A loop tryptophan, lying next to a histidine, was the most distinctive residue of the binding site on the target, a DUF4276 domain-containing protein from Actinomycetes. The site also took in a nonpolar patch around a helical phenylalanine and several arginines and lysines.

Target sequence: MWSRSGRTAGRHFAGRTLAPELFEAGIILVPTILLTGTRAGGPSGRGGVSKWAKIEKDVRLRLGTTPHWAAVTTLLDYYGLPQDSPGMAERPAGSARRRVEYVEQQIAARIDHPRFLPYLVLHETETWVFAAAGQLGEWVEDGALAAELKRQADAAGGPECVNDGADTAPSKRLLGLYPAYNKTQDGPVSVADLGLAELRAACPHFDSWIGRLLALA

Starting binder sequence: DDEDKRAYFRQSELVMRVPDVKDKETRNKAFDIIEQIQEALVDDLERAEELLDEFEELLEEARR

A model of the two together, with the target as the first chain:
Amino acid sequence: MWSRSGRTAGRHFAGRTLAPELFEAGIILVPTILLTGTRAGGPSGRGGVSKWAKIEKDVRLRLGTTPHWAAVTTLLDYYGLPQDSPGMAERPAGSARRRVEYVEQQIAARIDHPRFLPYLVLHETETWVFAAAGQLGEWVEDGALAAELKRQADAAGGPECVNDGADTAPSKRLLGLYPAYNKTQDGPVSVADLGLAELRAACPHFDSWIGRLLALA
Amino acid sequence: DDEDKRAYFRQSELVMRVPDVKDKETRNKAFDIIEQIQEALVDDLERAEELLDEFEELLEEARR
């Protein structure tokens, strides 16, 4: 089920939180859906093309069709990134941030284009819901949920440190605590209510990316 | 595909005109149309071209 979860949630976060606030700063953000499948019911995407190759093809298409735009960036979850992506097999030991920044650097080197700014979400967009724990608790009227999400984020050393193991990923933790979680509404609404400034304060890797986008203005 | 590339390029050029739109409601309509174009470009090029025409008309009216 390729097209469903992380990409869909990421577009909703970008549209609700990022695009309006970046526009006020003079940045037009155009969130798009990654083209990893076939058009209009065509053949399977496994027909001899690697999962990374499909991402690379779409990135190069965007770069080639936007010659007058300041940049092309990504909003891809680090959790579940294809294992054949540049740098994934060679990730260094160390923090999740060090590991994701290494992969971003290898992706940048592979694409090798001055307008390309890769960004991988640490670890998936549900990480940002941990930063917005209070807002989610208010949205669903569950203060105990808010307290537990905040406790887990604090214990990890911040929302971006809530780790990415198969059973420990932010989305798995969130669904375990709140099975009714709606990824296209509950999270995006809560993060938008938190706001961009507070999200940046809670998420250093995200903050660095926003700083790079704002520098394009 | 060359037809796909032309549609993506056309959208990218029209988007460059959005900062000149002063009316907030018209800008919001422009962003709504852009989202629809992005979705249509995935699997319905004919619909994408119709939306691109609508988008261009919106931008022309806003320039007046």
């Amino acid at each position: 089920m390729w097209s469903r979860s992380g990409r869909t949630a990421g577009r909703h976060f970008a549209g609700r939180t990022l695009a309006p606030e970046l526009f006020e700063a003079g940045i037009i953000l155009v969130p798009t859906i990654l083209l990893t499948g076939t058009r209009a019911g065509g053949p399977s995407g496994r027909g001899g093309v690697s999962k990374w190759a499909k991402i690379e093809k779409d990135v190069r298409l965007r770069l080639g069709t936007t010659p007058h735009w300041a940049a092309v960036t990504t909003l891809l979850d680090y959790y579940g990134l294809p294992q054949d992506s540049p740098g994934m097999a060679e990730r260094p030991a160390g923090s999740a941030r060090r590991r994701v920044e290494y992969v971003e650097q290898q992706i940048a080197a592979r694409i090798d284009h001055p307008r390309f700014l890769p960004y991988l979400v640490l670890h998936e967009t549900e990480t940002w819901v941990f930063a917005a724990a209070g807002q989610l608790g208010e949205w669903v009227e569950d203060g105990a949920l808010a307290a537990e999400l905040k406790r887990q984020a604090d214990a990890a050393g911040g929302p971006e440190c809530v780790n990415d193991g198969a059973d420990t990923a932010p989305s798995k933790r969130l669904l375990g605590l709140y099975p009714a979680y709606n990824k296209t509404q509950d999270g995006p609404v809560s993060v938008a209510d938190l706001g961009l400034a507070e999200l940046r304060a809670a998420c250093p890797h995200f903050d660095s990316w926003i700083g790079r986008l704002l520098a394009l203005a | 595909d060359d037809e796909d590339k032309r549609a993506y390029f056309r959208q990218s050029e029209l988007v460059m005109r959005v900062p000149d739109v002063k009316d907030k409601e018209t800008r919001n309509k422009a962003f709504d149309i852009i989202e629809q174009i992005q979705e249509a470009l995935v699997d319905d090029l004919e619909r994408a071209e119709e939306l691109l025409d609508e988008f261009e008309e919106l931008l022309e009216e806003a320039r007046r």

All structures and binding effects described here, however plausible, were computed and not measured.

The starting binder met the target with two helices. On the first, Tyr8 lay against target Leu61, Arg62 and Thr65, while Ser12, Val15 and Met16 gathered around target Trp69. On the second, Arg27 and Phe31 rested on target Phe23, and Glu35 and Glu39 paired with target Arg11. Each variant was made from the working design, meaning the best so far, and compared with it. Replacements were carried forward only where stated.

The first variant combined F31W, E35F and Q36E on the second helix. Binder Phe31 had touched target Phe23 and Ile28, Glu35 had formed a salt bridge with target Arg11, and Gln36 had no steady partner. The variant ranked lower. It could not be placed reliably on the target, so no contacts explained the loss, and no single replacement could be blamed.

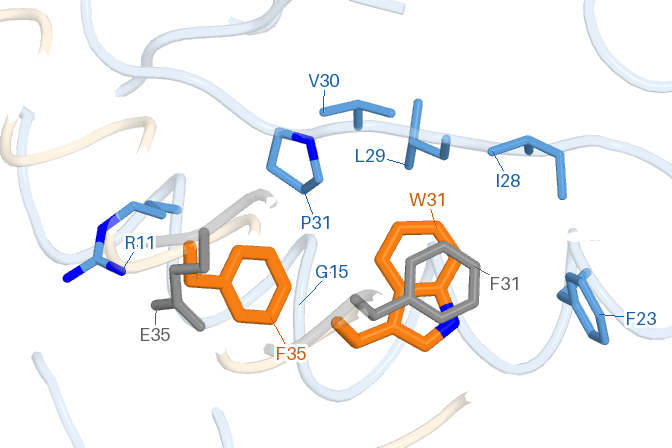
F31W and E35F near target Arg11, Phe23 and Ile28, with old side chains in gray, new ones in orange and target residues in blue. Throughout, dashed lines are the polar contacts of just the one model drawn; the text counts only contacts that most of the models share.

E35F was then made alone, exchanging the glutamate paired with target Arg11 for an aromatic ring. The replacement was predicted to be tolerated, with essentially no change in rank, and was not kept. Phe35 lay against the same arginine, a contact that may have roughly offset the missing salt bridge in this pose.

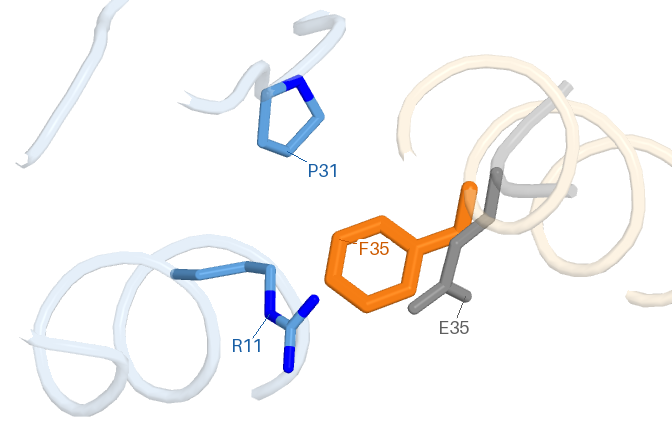
E35F beside target Arg11 and Pro31.

The next variant carried M16D, Q36E and Q38N. Binder Met16 had rested on target His68 and Trp69, and Gln36 had no regular contact. Binder Gln38 had touched target Val30 and Thr32 while hydrogen bonding to Arg62. Predicted affinity increased, and all three replacements entered the working design.

Asp16 now hydrogen bonded to target His68 and Trp69, whose ring NH groups suit a carboxylate. The shorter Asn38 kept the bond to target Arg62 and added one to the backbone of Pro31, whereas Glu36 only grazed target Arg11. The binder also shifted, pairing its Asp1 and Asp4 with target Lys57 and bonding its Tyr8 to target Asp58, at the cost of some loop contacts from binder Phe9 and Ser12. Better polar pairing probably contributed, but the individual effects could not be separated.

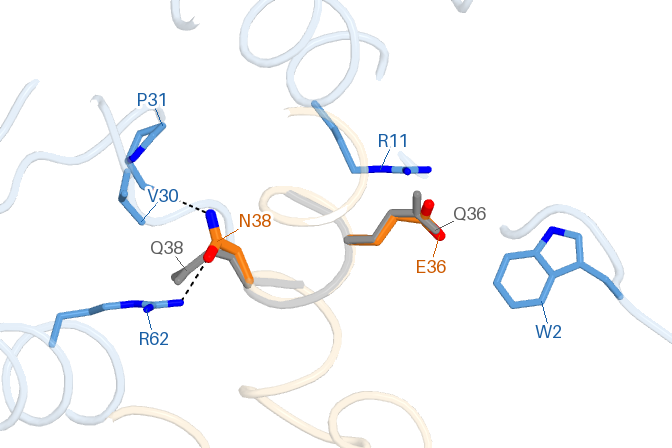
Q38N and Q36E near target Arg11, Pro31 and Arg62, with the old binder superimposed on the new pose.

E35F was repeated in this new background, where binder Glu35 leaned on target Arg11 without a salt bridge. This time the result was a predicted loss. The ring reached target Arg11, Ala14, Gly15 and Pro31, but binder Asp1 lost target Lys57 and binder Phe31 lost target Pro20. The shifted pose may have been less able to accommodate the ring, or more dependent on negative charge here.

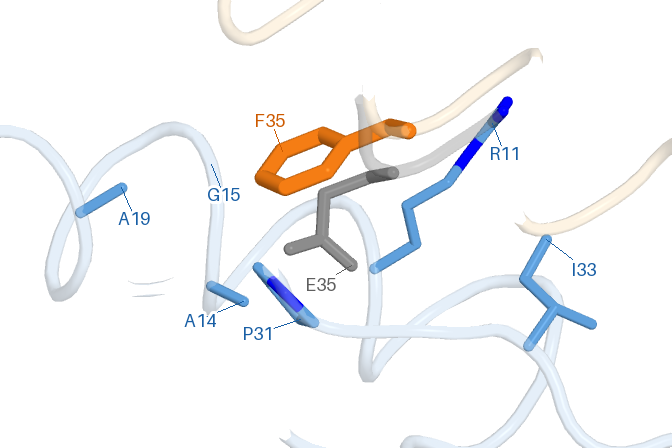
E35F among target Arg11, Ala14, Gly15 and Pro31.

On the first helix, F9E replaced a phenylalanine that touched target Thr65. The modelled interaction got stronger, and the replacement was kept. Glu9 still touched Thr65; elsewhere, binder Ile34 gained contact with target Val30 and binder Asp1 lost its salt bridge. These contacts did not clearly explain the gain, although glutamate may have better suited a partly exposed position near a positively charged site.

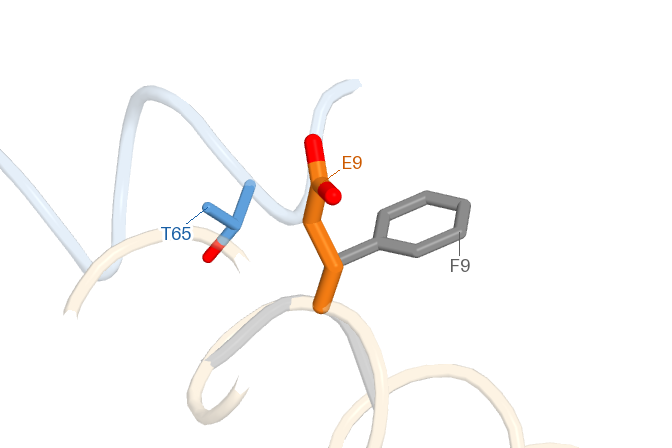
F9E next to target Thr65.

R27W, N28L and E39I placed nonpolar side chains along the second helix. Binder Arg27 had lain on target Phe23 and paired with Glu24, Asn28 had brushed target Pro20, and Glu39 had paired with target Arg11. Predicted affinity decreased. In a shifted pose, Trp27 met target Phe23, Ile28 and Leu29, Leu28 met target Ala19 and Pro20, and Ile39 made only glancing contacts. Binder Asp4 and Tyr8 also lost their bonds to target Lys57 and Asp58. The added packing apparently failed to repay the lost polar interactions.

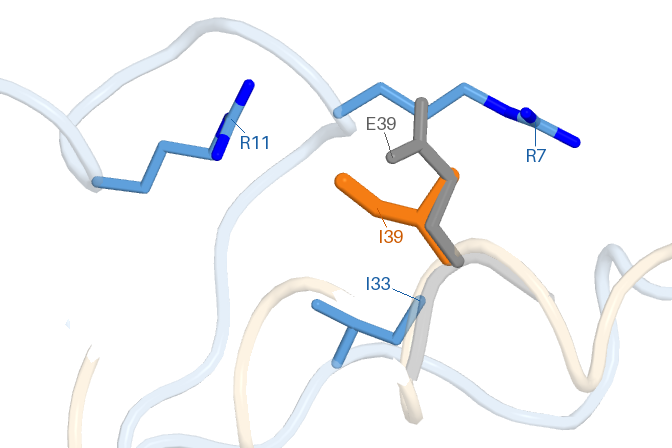
E39I near target Arg7, Arg11 and Ile33, with the old binder superimposed on the new pose.

S12I altered a first-helix serine that hydrogen bonded to the backbone of target Thr65 and touched Trp69. A large predicted loss followed. Ile12 contacted target Thr66 and Trp69, but the binder moved, separating its Asp16 from target His68 and its Arg27 from target Glu24. Isoleucine has no hydroxyl, and its branched side chain was probably too bulky for so close an approach to the backbone.

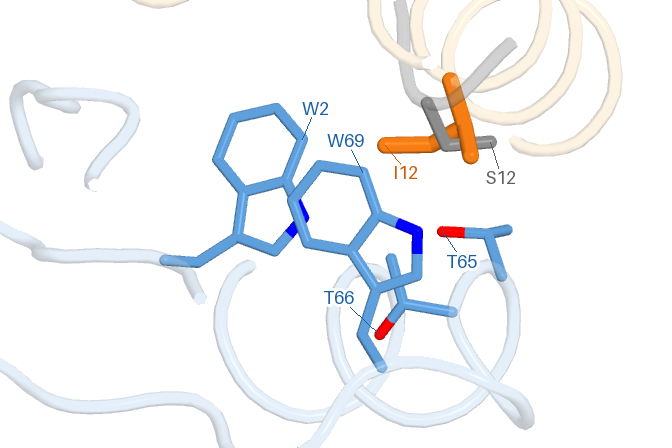
S12I beside target Thr65, Thr66 and Trp69.

In D16T, threonine took the place of the aspartate bonded to target His68 and Trp69. The modelled interaction got weaker. Thr16 made neither hydrogen bond and scarcely reached Trp69, suggesting that the carboxylate was a useful link to this loop.

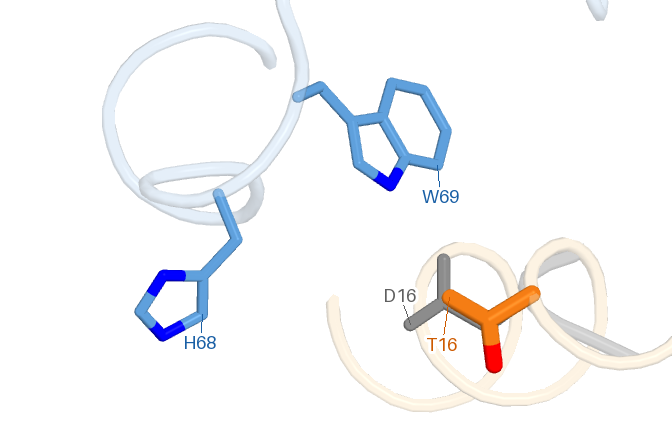
D16T facing target His68 and Trp69.

F31K put lysine where the binder's phenylalanine had covered target Ala19, Pro20 and Phe23. It was predicted to be severely damaging, and no dependable binding pose emerged. A flexible, charged side chain was presumably a poor substitute for a ring on this nonpolar patch.

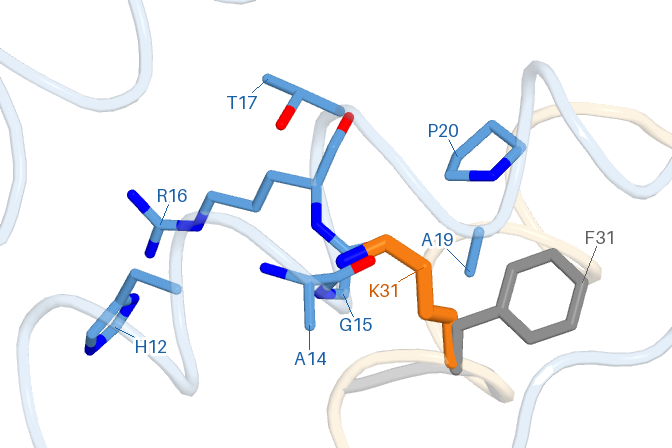
F31K near target Gly15, Ala19 and Pro20, with the variant superimposed on the earlier design's pose.

Y8R replaced the first-helix tyrosine that hydrogen bonded to target Asp58 and lay across Leu61, Arg62 and Thr65. The variant ranked far lower, and its position on the target was uncertain. Although arginine could in principle pair with Asp58, it lacks the ring and would bring positive charge close to Arg62, either of which might account for the result.

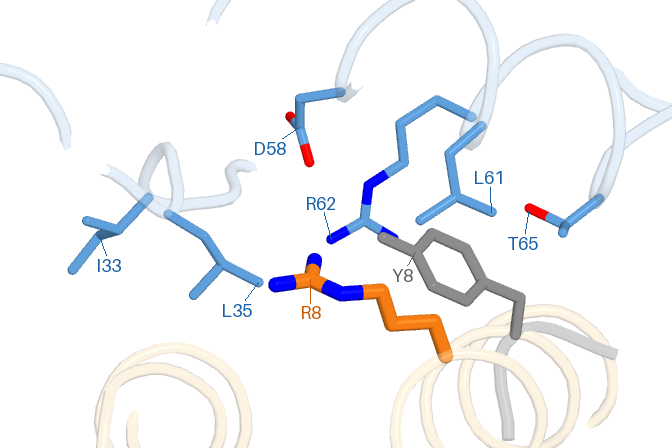
Y8R among target Asp58, Leu61, Arg62 and Thr65.

Three binder aspartates changed together in D4A, D16I and D43N. Asp4 had paired with target Lys57, Asp16 had bonded to target His68 and Trp69, and Asp43 had touched target Leu35. Predicted affinity decreased sharply, leaving no reliable model of the complex. The D16T result made position 16 a likely contributor, but the other lost charges may also have mattered.

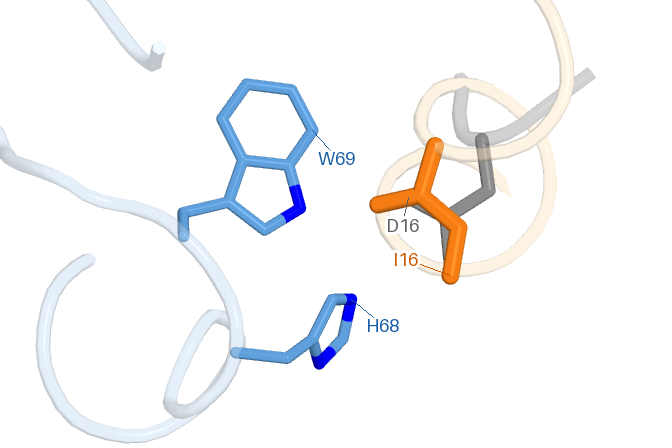
D16I facing target His68 and Trp69.

R27W was next made alone, replacing the arginine that lay on target Phe23 and paired with Glu24. The predicted loss was large. Trp27 touched target Ala19 and Phe23 but could form no salt bridge, and binder Phe31 lost Phe23 while gaining target Pro31. The new ring may have competed with its neighbor for the patch. The milder loss alongside N28L and E39I suggested that its cost depended on context.

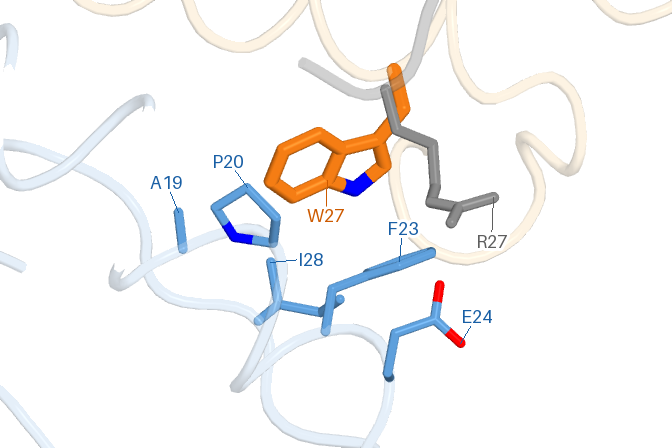
R27W near target Ala19, Phe23 and Glu24.

Another variant combined R27D, E35R and N38L. Binder Arg27 had engaged target Phe23 and Glu24, Glu35 had touched target Arg11, Pro31 and Ile33, and Asn38 had bonded to target Arg62 and the Pro31 backbone. The modelled interaction became much weaker, with no well-defined pose. Both charge reversals would set like charges together, and leucine cannot make asparagine's hydrogen bonds, so any of the three could have contributed.

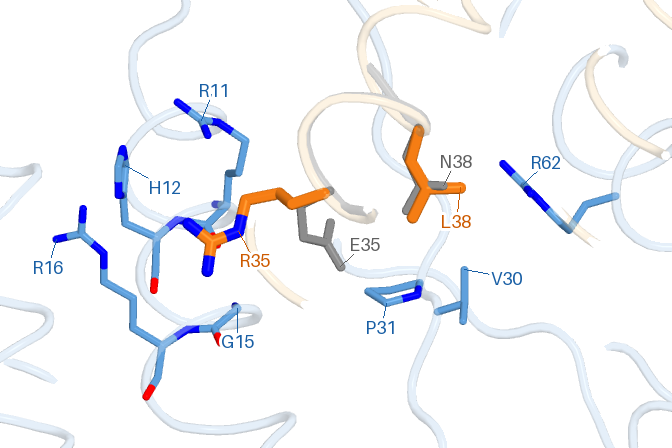
E35R and N38L near target Arg11, Pro31 and Arg62, with the variant superimposed on the earlier design's pose.

Toward the end of the second helix, V42E replaced a valine resting on target Leu35 and Asp58. This variant ranked far below the working design and could not be positioned with confidence. A partly buried carboxylate next to Asp58 would probably have been both repelled and poorly hydrated.

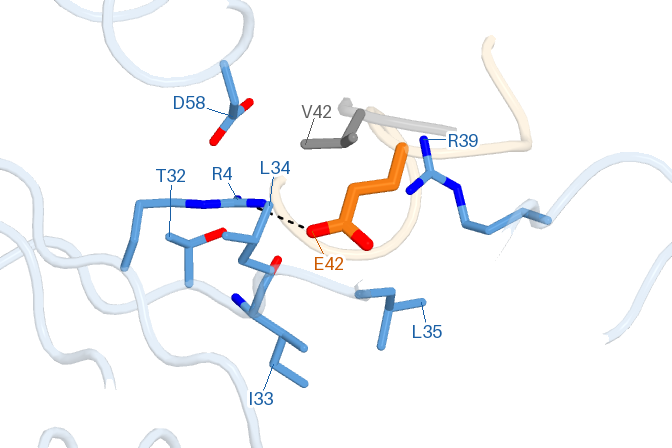
V42E near target Leu34, Leu35 and Asp58.

F31W, now made alone, enlarged the ring that sat on target Ala19, Pro20 and Phe23. It was predicted to be advantageous and joined the working design. Trp31 kept those contacts and extended to target Ile28. In addition, binder Pro19 reached target Phe23, and binder Asp43 formed a salt bridge with target Lys54. The indole probably covered the nonpolar patch more fully, a benefit that the first variant, with other replacements and a different background, had not revealed.

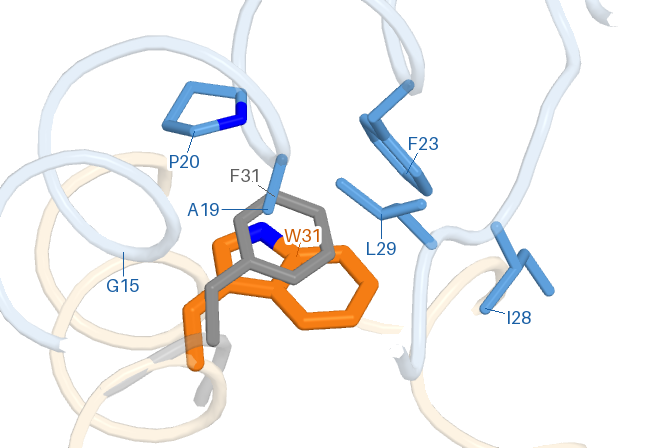
F31W against target Ala19, Pro20, Phe23 and Ile28.

Q11A, P19Y and E39D were introduced together. Binder Gln11 had hydrogen bonded to target Arg62, Pro19 had touched target Phe23 and Ile28, and Glu39 had paired with target Arg7 and Arg11. The combination was predicted to be highly damaging and yielded no trustworthy pose. A missing hydrogen bond, crowding by tyrosine and the shorter reach of aspartate were all possible causes.

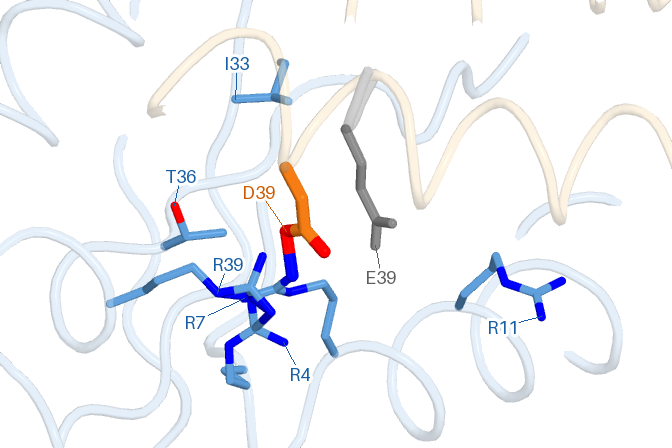
E39D near target Arg7 and Arg11.

The following variant joined K5E and E35F to the reversion W31F. Binder Lys5 had only skimmed target Leu61 and Thr65, Trp31 had covered the nonpolar patch, and Glu35 had leaned on target Arg11. Predicted affinity decreased. Phe31 fell short of target Ile28, Glu5 stayed peripheral, and Phe35 spread over target Arg11, Ala14, Gly15, Ala19 and Pro31. Earlier single replacements pointed to positions 31 and 35, although their shares were not resolved.

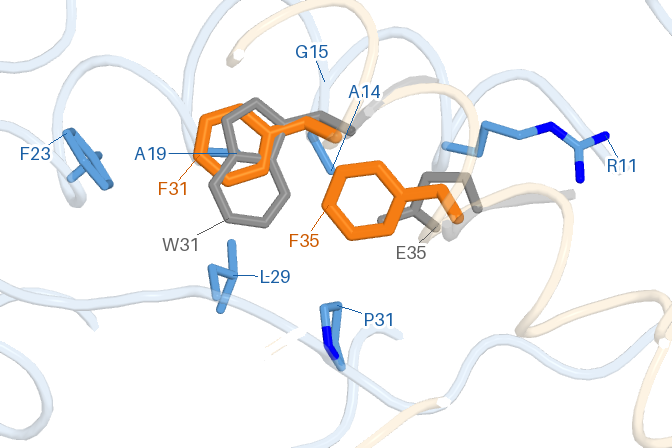
E35F and W31F near target Arg11, Ala19, Phe23 and Pro31.

E35A trimmed the glutamate lying against target Arg11 to a methyl group. The variant ranked lower. Ala35 touched target Trp2 and Arg11, and binder Glu36 formed a salt bridge with that arginine, while binder Ile34 lost target Val30. Glutamate at position 35 may have offered a mix of reach and charge that its neighbor could not fully supply.

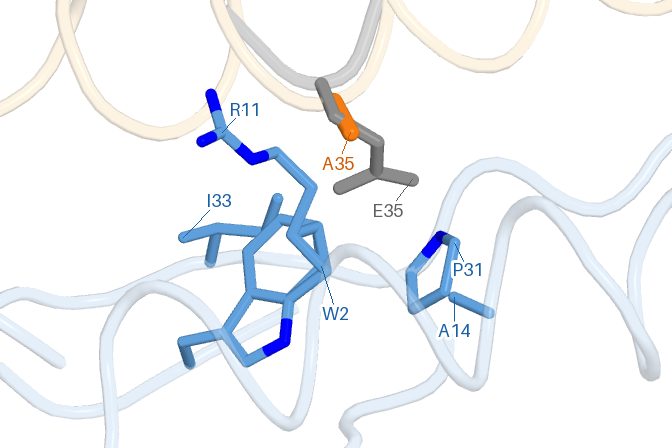
E35A beside target Trp2 and Arg11.

The best design overall was the variant produced by the single F31W replacement. It carried F9E, M16D, F31W, Q36E and Q38N, ranked far higher than the starting binder, and had a confidently predicted interface.

Final binder sequence: DDEDKRAYERQSELVDRVPDVKDKETRNKAWDIIEEINEALVDDLERAEELLDEFEELLEEARR

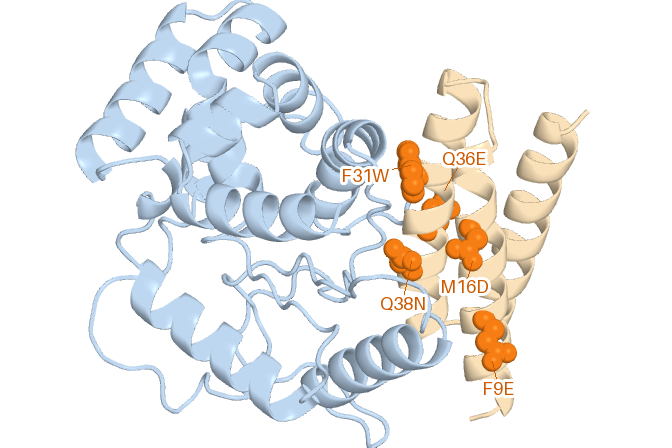
The final complex, with the target in pale blue, the binder in pale orange and side chains that differ from the start as orange spheres.

Taken together, the predictions favored a binder that covered the target's nonpolar patch and met the surrounding surface with polar, often acidic, groups. On the first helix, they favored tyrosine at position 8 against target Asp58 and Arg62, a small hydroxyl-bearing residue at 12 for the target Thr65 backbone, and aspartate at 16 for target His68 and Trp69. Glutamate was preferred to phenylalanine at 9. On the second helix, they favored a large aromatic at 31, with tryptophan the best tried, and arginine at 27 beside target Phe23, even though its salt bridge was absent from the final model. A compact nonpolar residue suited 42, and glutamate suited 35 once the pose had shifted.

Binder Asp4, Glu39 and Asp43 paired with the target's basic residues, Gln11 and Asn38 bonded to target Arg62, and Pro19 bordered the nonpolar patch, but these positions were changed only in combinations and their individual importance was less certain. The predictions disfavored positive charge at 8 or 31, negative charge at 42, bulk at 12, tryptophan at 27 and removal of the carboxylate at 16. Nor did they reward nonpolar contact for its own sake, since phenylalanine at 35 could touch more of the target yet never raised predicted affinity.